# Reshaping a Minibinder Against a Bacterial N-Acetyltransferase

Our target was an N-acetyltransferase from Bacteria, possibly one domain of the full protein, and the binder was a 69-residue minibinder.

Target sequence: MMYLETERLIVRSLQQSDELPFIEMASDGSLTEIYGDCGECHKWMGRFISEAMELEALNNPRNEYLAFAIEEKVSHAVVGSVGSSFYEDFDEVGVTYFIGAKYRGNGYAAEALLSFVNYLCTTYDIAKLVATANVHNIASCKTLEQADFVLVETKMYQDLYDECEGMSNIYIRKK

Starting binder, our first template: SDDEIEELFDASLEAARAVRRERRRRGSMSASESIELFRERKRELLGDDDDDNEEIALQIYFLFLYYMR

In silico complex, binder last:
Amino acid sequence: MMYLETERLIVRSLQQSDELPFIEMASDGSLTEIYGDCGECHKWMGRFISEAMELEALNNPRNEYLAFAIEEKVSHAVVGSVGSSFYEDFDEVGVTYFIGAKYRGNGYAAEALLSFVNYLCTTYDIAKLVATANVHNIASCKTLEQADFVLVETKMYQDLYDECEGMSNIYIRKK
Amino acid sequence: SDDEIEELFDASLEAARAVRRERRRRGSMSASESIELFRERKRELLGDDDDDNEEIALQIYFLFLYYMR
């Protein structure tokens, strides 16, 4: 079980009560790049959360993805997610995150991600993390830099969910 | 039903993993090729009668591609 406090946030293990806030974030149209057309997500979101809880219990981030909740301390609102998986294209554990549209512009992504990457490196003895962002995604590039990722390469790259190659920044964070 | 959703979720996860393995083997795959492979693998696991769940399966597929990059 994970519970990380930051100045304004709690980054923590998913729990079954996160189903409704995740459905709400998925349903406002701002996360279609992650959830696709979200019309049916109420039918499977509960299973996703139980899967994420099972995968966390395996303690195996080099083989299974991890997904976690980002919560605001004061309101208790679930505002986004951080996660990791093994990025086969780089032979390293990589990180991903999102913030729901209502909560963007507050620096929450960087605040959560910095705490999360410290947790990953410490808990799983990971020496190096990778992340990627399209060069035009200025917010993501800034978030990664604020979480102590360092740009090491810019190249044409196609992420698994991309329709085609795009110029992308490749970031590394060492422990 | 809960059993149907669990089976669909598990099959979709396995199908998404198969797409990830194939993309690594080839070096790249177009989005349309990836979606077609996903559909093929899901059909192999669940049979032809799951056409009603296509939209749900694609939602699960994109979720897993995001988290399992």
């Amino acid at each position: 079980m994970m519970y990380l406090e930051t100045e304004r946030l709690i980054v923590r293990s998913l729990q079954q009560s996160d189903e409704l806030p995740f459905i709400e974030m998925a349903s406002d149209g701002s996360l279609t790049e992650i959830y696709g057309d979200c019309g049916e997500c109420h039918k499977w979101m509960g299973r996703f959360i139980s899967e994420a809880m099972e995968l966390e219990a395996l303690n195996n981030p080099r083989n299974e993805y991890l997904a976690f909740a980002i919560e605001e301390k004061v309101s208790h609102a679930v505002v986004g997610s951080v996660g990791s998986s093994f990025y086969e294209d780089f032979d390293e554990v990589g990180v991903t995150y999102f913030i729901g549209a209502k909560y963007r512009g507050n620096g929450y992504a960087a605040e959560a991600l910095l705490s999360f990457v410290n947790y990953l490196c410490t808990t799983y003895d990971i020496a190096k993390l990778v992340a990627t962002a399209n060069v035009h995604n200025i917010a993501s590039c800034k978030t990664l830099e604020q979480a102590d990722f360092v740009l090491v390469e810019t190249k044409m790259y196609q992420d698994l969910y991309d329709e085609c190659e795009g110029m992308s920044n490749i970031y590394i964070r060492k422990k | 039903s809960d059993d149907e959703i669990e089976e669909l979720f598990d099959a979709s996860l396995e199908a998404a993993r198969a797409v990830r393995r194939e993309r690594r083997r080839r070096g790249s795959m177009s989005a349309s090729e990836s979606i077609e492979l996903f559909r093929e693998r899901k059909r192999e696991l669940l049979g032809d009668d799951d056409d009603d769940n296509e939209e749900i399966a694609l939602q699960i597929y994109f979720l897993f591609l995001y988290y399992m990059r």

Every structure and every binding outcome in this talk came out of a prediction model; none was measured.

## Mutant 1: Y67F

The first swap was Y67F, near the end of the binder's helix 3. It left the binder's predicted hold on the target looser than the template's. Binder Tyr67 had lain against target Phe48, Tyr65, Ala67, Gly83 and Thr96, with a side-chain hydrogen bond to Ser81 and a backbone one to Ser85. Phe67 kept most of that packing and the backbone bond, but lost Ser81 and Gly83. Away from the swap, binder Met29 lost its backbone hydrogen bond to target Gln158. Losing the hydroxyl may have contributed, though the contacts alone don't settle it. The template stayed as it was.

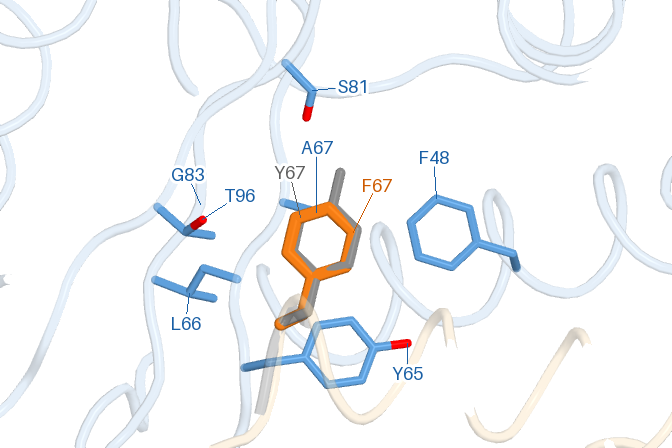
Close-up of Y67F, old side chain gray, new one orange, and target residues blue, including Phe48, Tyr65, Ser81 and Thr96. In every panel, a dashed line is a polar contact in that particular model; only those that persist from model to model count as bonds in the text.

## Mutant 2: Q59Y

Next, the change was Q59Y, in the middle of helix 3. Its effect on the binder's hold on the target: looser, by prediction. In the template, the Gln59 side chain hydrogen-bonded to the backbone of target Asp37 and Cys41 and to the side chain of Trp44, while resting on Cys38, Glu40 and Trp44. Tyr59 kept only the Asp37 hydrogen bond, and lay against Asp37, Glu40 and Trp44. A likely reason is that the larger ring could not replace the lost polar contacts. We kept the template.

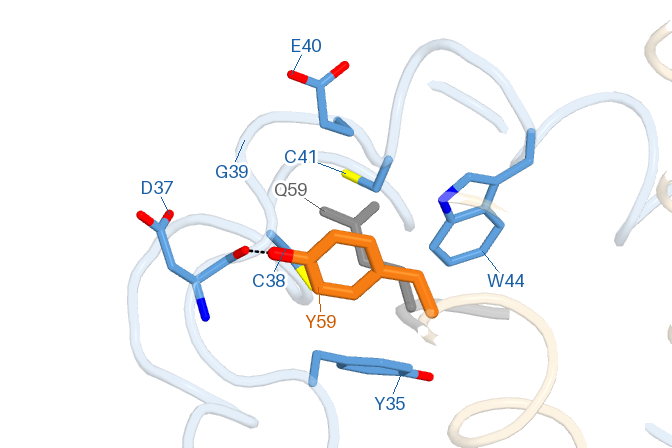
Close-up of Q59Y with target residues including Asp37, Cys38, Glu40, Cys41 and Trp44.

## Mutant 3: Y66R

Still in helix 3, the third mutant carried Y66R. It seemed, from the predictions, that this swap was inconsequential for binding. Tyr66 had rested on target Ile34, Thr96 and Tyr161, and its side chain hydrogen-bonded to Thr96 and to the backbone of Tyr97. Arg66 touched only Ile34 and Tyr161. Elsewhere, binder Arg69 picked up a hydrogen bond to target Thr132, while binder Phe64 came away from Tyr65. The contacts don't really explain why so much could be lost at no predicted cost. The template was unchanged.

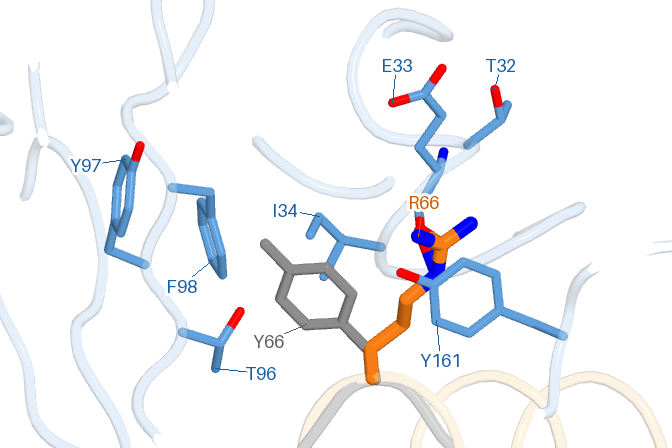
Close-up of Y66R with target residues including Ile34, Thr96, Tyr97 and Tyr161.

## Mutant 4: E6L and R69L

This mutant had two swaps: E6L in helix 1, and R69L at the binder's last residue. Predicted binding, given the pair, dropped. At position 6, both Glu and Leu simply lay against target Arg47. At position 69 more changed. Arg69 had formed a salt bridge with target Asp159, hydrogen-bonded to Tyr161, and packed against both of them and Tyr87. Leu69 kept Tyr87 and gained a backbone hydrogen bond to Ser85. The larger visible loss was at 69, but the swaps came together, so neither can be blamed alone. The template held its place.

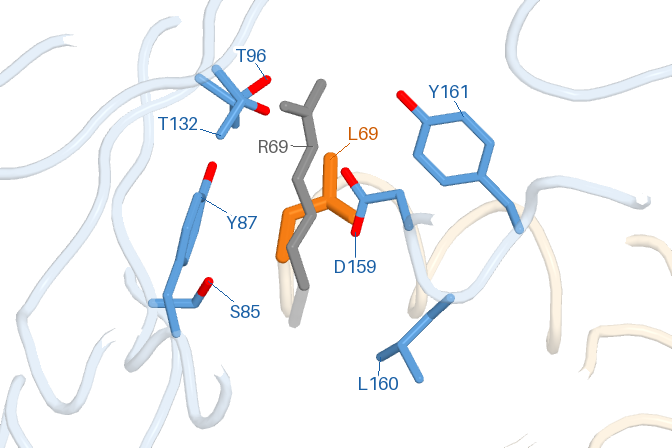
Close-up of R69L with target residues including Ser85, Tyr87, Asp159 and Tyr161.

## Mutant 5: R24K and F62N

Here we had R24K, late in helix 1, with F62N in helix 3. Together they left the predicted hold on the target about as it was. Arg24 had paired with target Glu88 through a salt bridge, a side-chain hydrogen bond to its backbone, and packing. Lys24 kept the last two. Phe62 had only grazed target Ile34 and Gly36, and Asn62 did little more, adding a light touch on Tyr35. Perhaps there was simply little to lose at 62, while Lys24 preserved the positive charge. The template carried on.

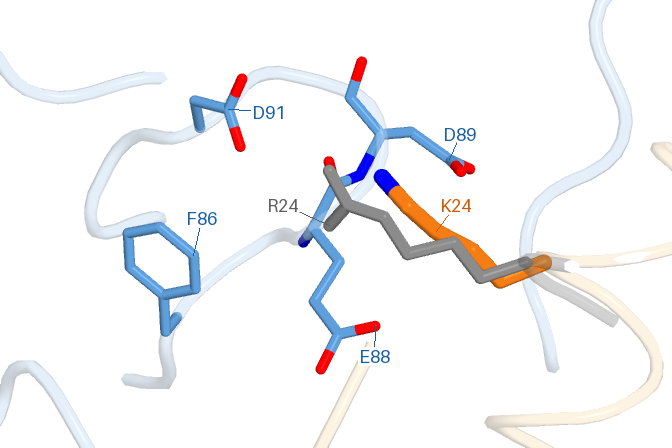
Close-up of R24K with target residues Phe86, Glu88, Asp89 and Asp91.

## Mutant 6: Q59I

We returned to position 59 with the change Q59I. The effect on the binder's hold was, by prediction, a looser one. Ile59 still touched target Trp44, but every hydrogen bond Gln59 had made, to the backbone of Asp37 and Cys41 and to Trp44, was gone. Nearby, binder Ile56 lost Glu40 and binder Ile60 lost Trp44. The inference is that a purely greasy side chain left polar groups on the target without a partner. The template stayed.

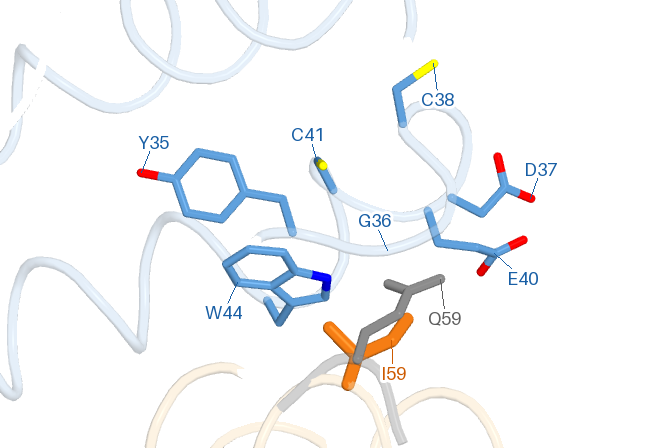
Close-up of Q59I with target residues including Asp37, Glu40, Cys41 and Trp44.

## Mutant 7: S34K

The swap S34K sat in helix 2, where Ser34 had no steady contact with the target. It seemed favorable to binding, as far as the model could tell. The Lys34 side chain reached the target and hydrogen-bonded to the backbone of Leu160 and Asp162. The one loss noted was binder Arg20's packing against Glu88. A long, positively charged chain plausibly suited this stretch, which also contains acidic residues. S34K was carried forward in a new template.

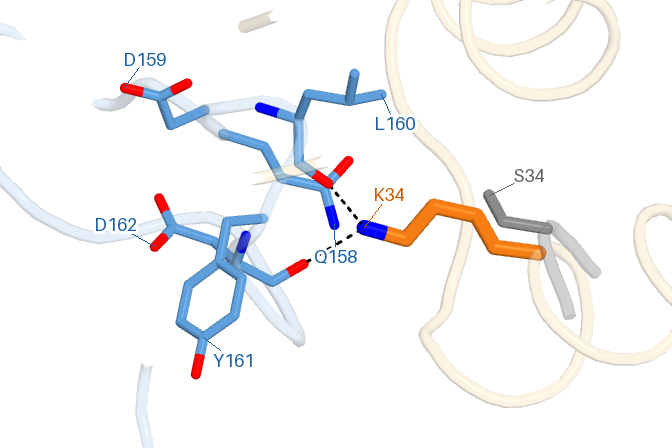
Close-up of S34K with target residues Gln158, Asp159, Leu160, Tyr161 and Asp162.

## Mutant 8: Q59E

Position 59 came up again, now as Q59E. Predicted binding of the binder, given this swap, rose. The Glu59 side chain hydrogen-bonded to the backbone of target Gly39, Glu40 and Cys41, and kept its bond to Trp44. It gave up the backbone of Asp37. An acid might look awkward beside target Asp37 and Glu40, but the added hydrogen bonds to the backbone may have more than compensated. Q59E joined S34K in the template.

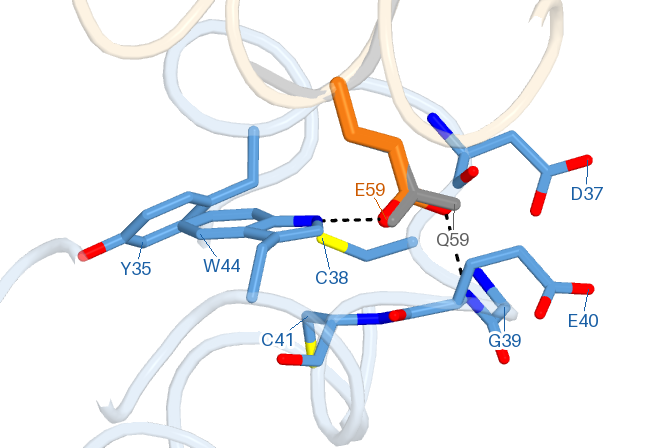
Close-up of Q59E with target residues including Asp37, Gly39, Glu40, Cys41 and Trp44.

## Mutant 9: R24K and R69Q

On that template came R24K together with R69Q. The pair left the predicted hold neither clearly tighter nor clearly looser. Lys24 kept its side-chain hydrogen bond to the backbone of target Glu88, but lost the salt bridge Arg24 now made with Asp91. Gln69 kept only Tyr87, where Arg69 had also held Asp159 and Tyr161. Meanwhile, binder Arg20 gained a hydrogen bond to the backbone of Phe86, and binder Ser28 came to rest on Glu165. Those gains may have offset the losses. The template did not change.

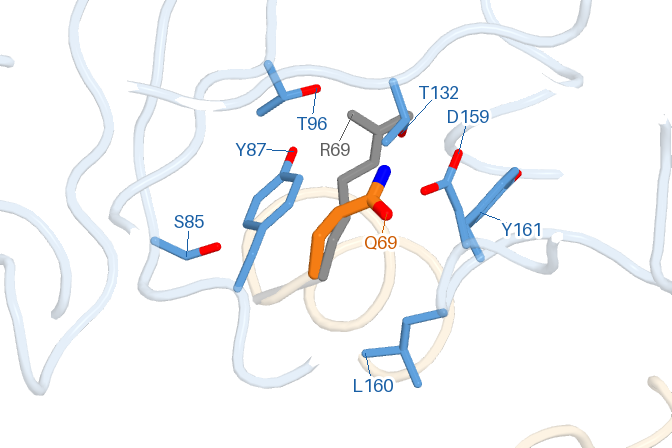
Close-up of R69Q with target residues including Ser85, Tyr87, Asp159 and Tyr161.

## Mutant 10: R24Y and Y66F

Two changes again: R24Y in helix 1 and Y66F in helix 3. Their joint effect on the binder's hold was predicted to be a tighter one. Tyr24 traded Arg24's polar contacts for packing against target Glu88 and Asp89. Phe66 lost the hydrogen bonds to Thr96 and the backbone of Tyr97, but lay against Ile34, Thr96, Tyr97 and Phe98. More nonpolar, aromatic contact at 66 is one plausible reason, yet the pair was never split, so the credit stays shared. Both swaps entered the template.

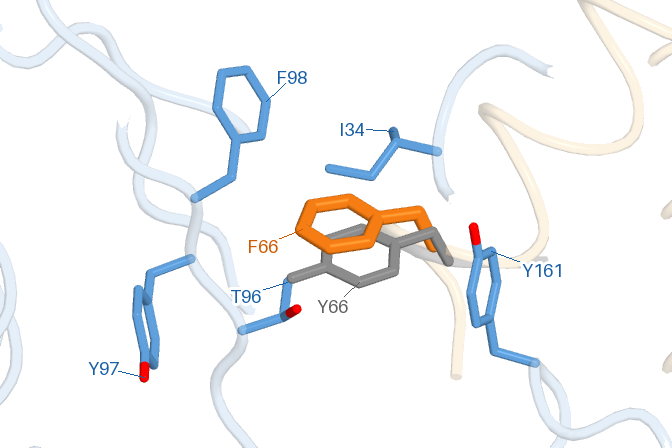
Close-up of Y66F with target residues Ile34, Thr96, Tyr97, Phe98 and Tyr161.

## Mutant 11: F66P

Position 66 then went from Phe to Pro: F66P. It seemed strongly unfavorable to binding, with a prediction far worse than the template's. Pro66 touched target Ile34, Tyr35 and Tyr161, but lost Thr96, Tyr97 and Phe98. Damage also appeared far from the swap: binder Ala31 lost its backbone hydrogen bond with Glu163, and binder Leu13 lost Glu51. Proline tends to disrupt helices, and this site lies within one, so a disturbed helix is the likely cause. The template was retained.

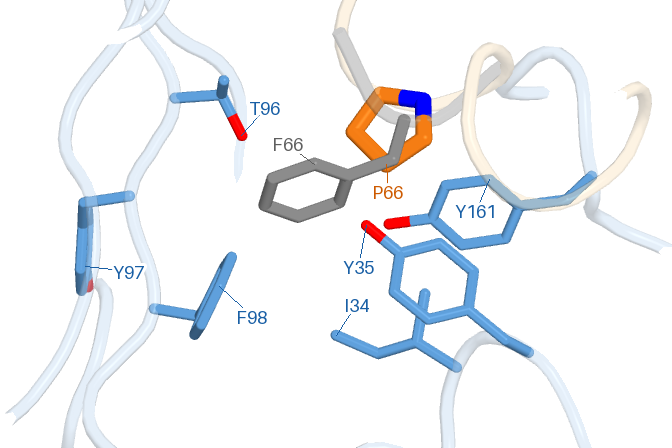
Close-up of F66P with target residues including Ile34, Tyr35, Thr96, Phe98 and Tyr161.

## Mutant 12: R69Q

Now R69Q was made on its own. Predicted binding, given this swap, stayed about level. Arg69 had a salt bridge with target Asp159, and packed against Tyr87, Asp159 and Tyr161. Gln69 lost the salt bridge but kept Tyr87, and its side chain hydrogen-bonded to the backbone of Leu160. The backbone hydrogen bond from residue 69 to Ser85 survived. That new polar contact may have made up for the missing charge. We went on with the same template.

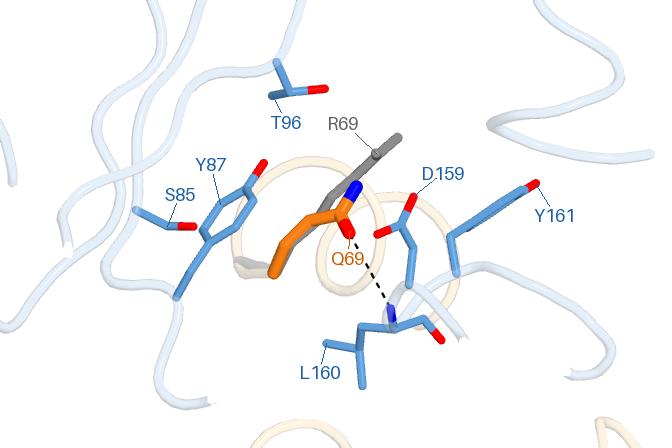
Close-up of R69Q with target residues including Ser85, Tyr87, Asp159 and Leu160.

## Mutant 13: F62W and L65Y

Two helix 3 swaps came next, F62W and L65Y. They left the hold about as it was, by prediction. Phe62 had only brushed target Ile34 and Tyr35; Trp62 settled against Tyr161. Tyr65 rested on Leu160 and Tyr161, just as Leu65 had. Binder Tyr24 also gained a hydrogen bond to the backbone of Glu88, while binder Arg20 lost its packing there. Extra aromatic surface brought no clear predicted gain, and the contacts don't say why. The template stood.

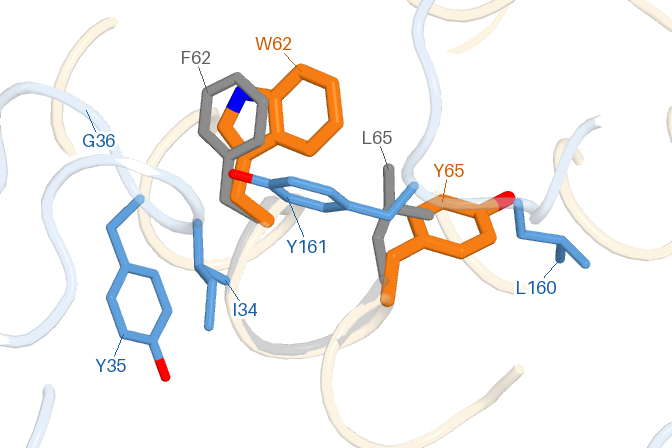
Close-up of L65Y and F62W with target residues Ile34, Tyr35, Gly36, Leu160 and Tyr161.

## Mutant 14: E6R

The change here was E6R, early in helix 1. Its predicted effect on the binder's hold was neither tighter nor looser. Glu6 had made only slight contact with target Arg47, and Arg6 packed against it more fully. Since both residues are positively charged, repulsion may have cancelled whatever the extra contact offered. The template was kept.

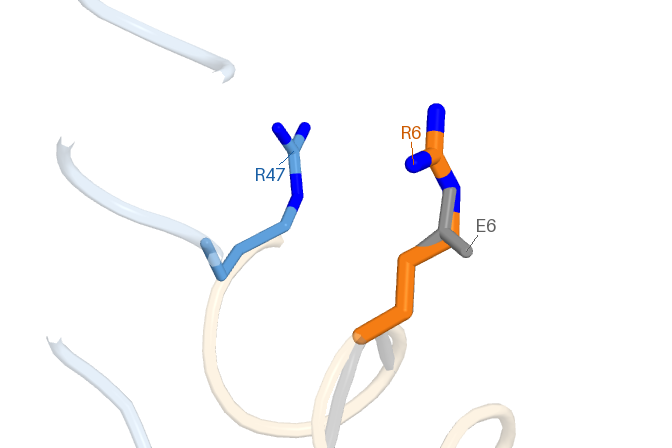
Close-up of E6R with target residue Arg47.

## Mutant 15: Y67I

Last came Y67I, back where the talk began. It seemed inconsequential for binding, according to the model. Ile67 kept target Phe48 and Tyr65 and the backbone hydrogen bond to Ser85, but lost Ala67, Gly83 and the side-chain bond to Ser81. Binder Phe64 moved onto Phe48 and Tyr65, which may have helped to compensate. Y67F had lost the same Ser81 bond and was predicted worse, but on an earlier template, so that bond alone cannot explain both results.

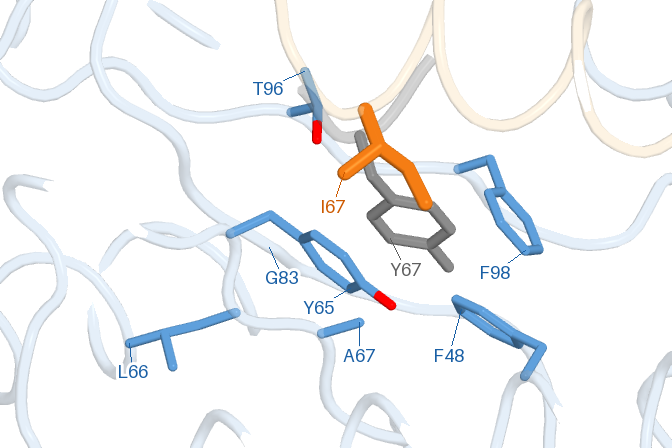
Close-up of Y67I with target residues including Phe48, Tyr65, Ala67, Gly83 and Thr96.

## The best design and what this target wants

The best design was therefore the template set at mutant 10, carrying R24Y, S34K, Q59E and Y66F. It was predicted to bind far better than the starting binder.

Final binder: SDDEIEELFDASLEAARAVRRERYRRGSMSASEKIELFRERKRELLGDDDDDNEEIALEIYFLFLFYMR

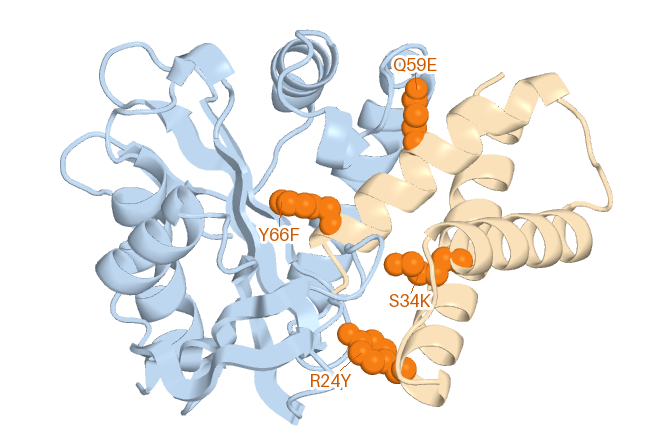
The whole final complex, target pale blue and binder pale orange, with side chains that differ from the start shown as orange spheres.

What did the predictions favor? At position 59, an acidic side chain that hydrogen-bonds to the target's backbone around Gly39 to Cys41 and to Trp44; Tyr and Ile there were predicted worse than Gln. At 34, a long, positively charged chain that reaches the backbone of Leu160 and Asp162.

At 66, Phe against Ile34, Thr96, Tyr97 and Phe98 was favored, though only alongside Tyr24. Arg was tolerated there in the original template; proline is the one to avoid. Position 24 also accepted Lys, in paired mutants.

Position 67 remains uncertain: keeping Tyr is the cautious choice. At 69, Gln could stand in for Arg, while Leu appeared only in a losing pair. Positions 6, 62 and 65 offered little in the swaps tried.

The rest of the modelled interface was never varied. Binder Ile5, Phe9, Ile56, Ile60 and Leu63 supply nonpolar contact around target Lys43, Trp44 and Phe48. Asp10 pairs with Arg47, and Arg17, Arg20 and Arg23 pair with Glu64, Glu88 and Asp89. Those are sensible to preserve, but their importance is inferred from contacts, not tested by swaps.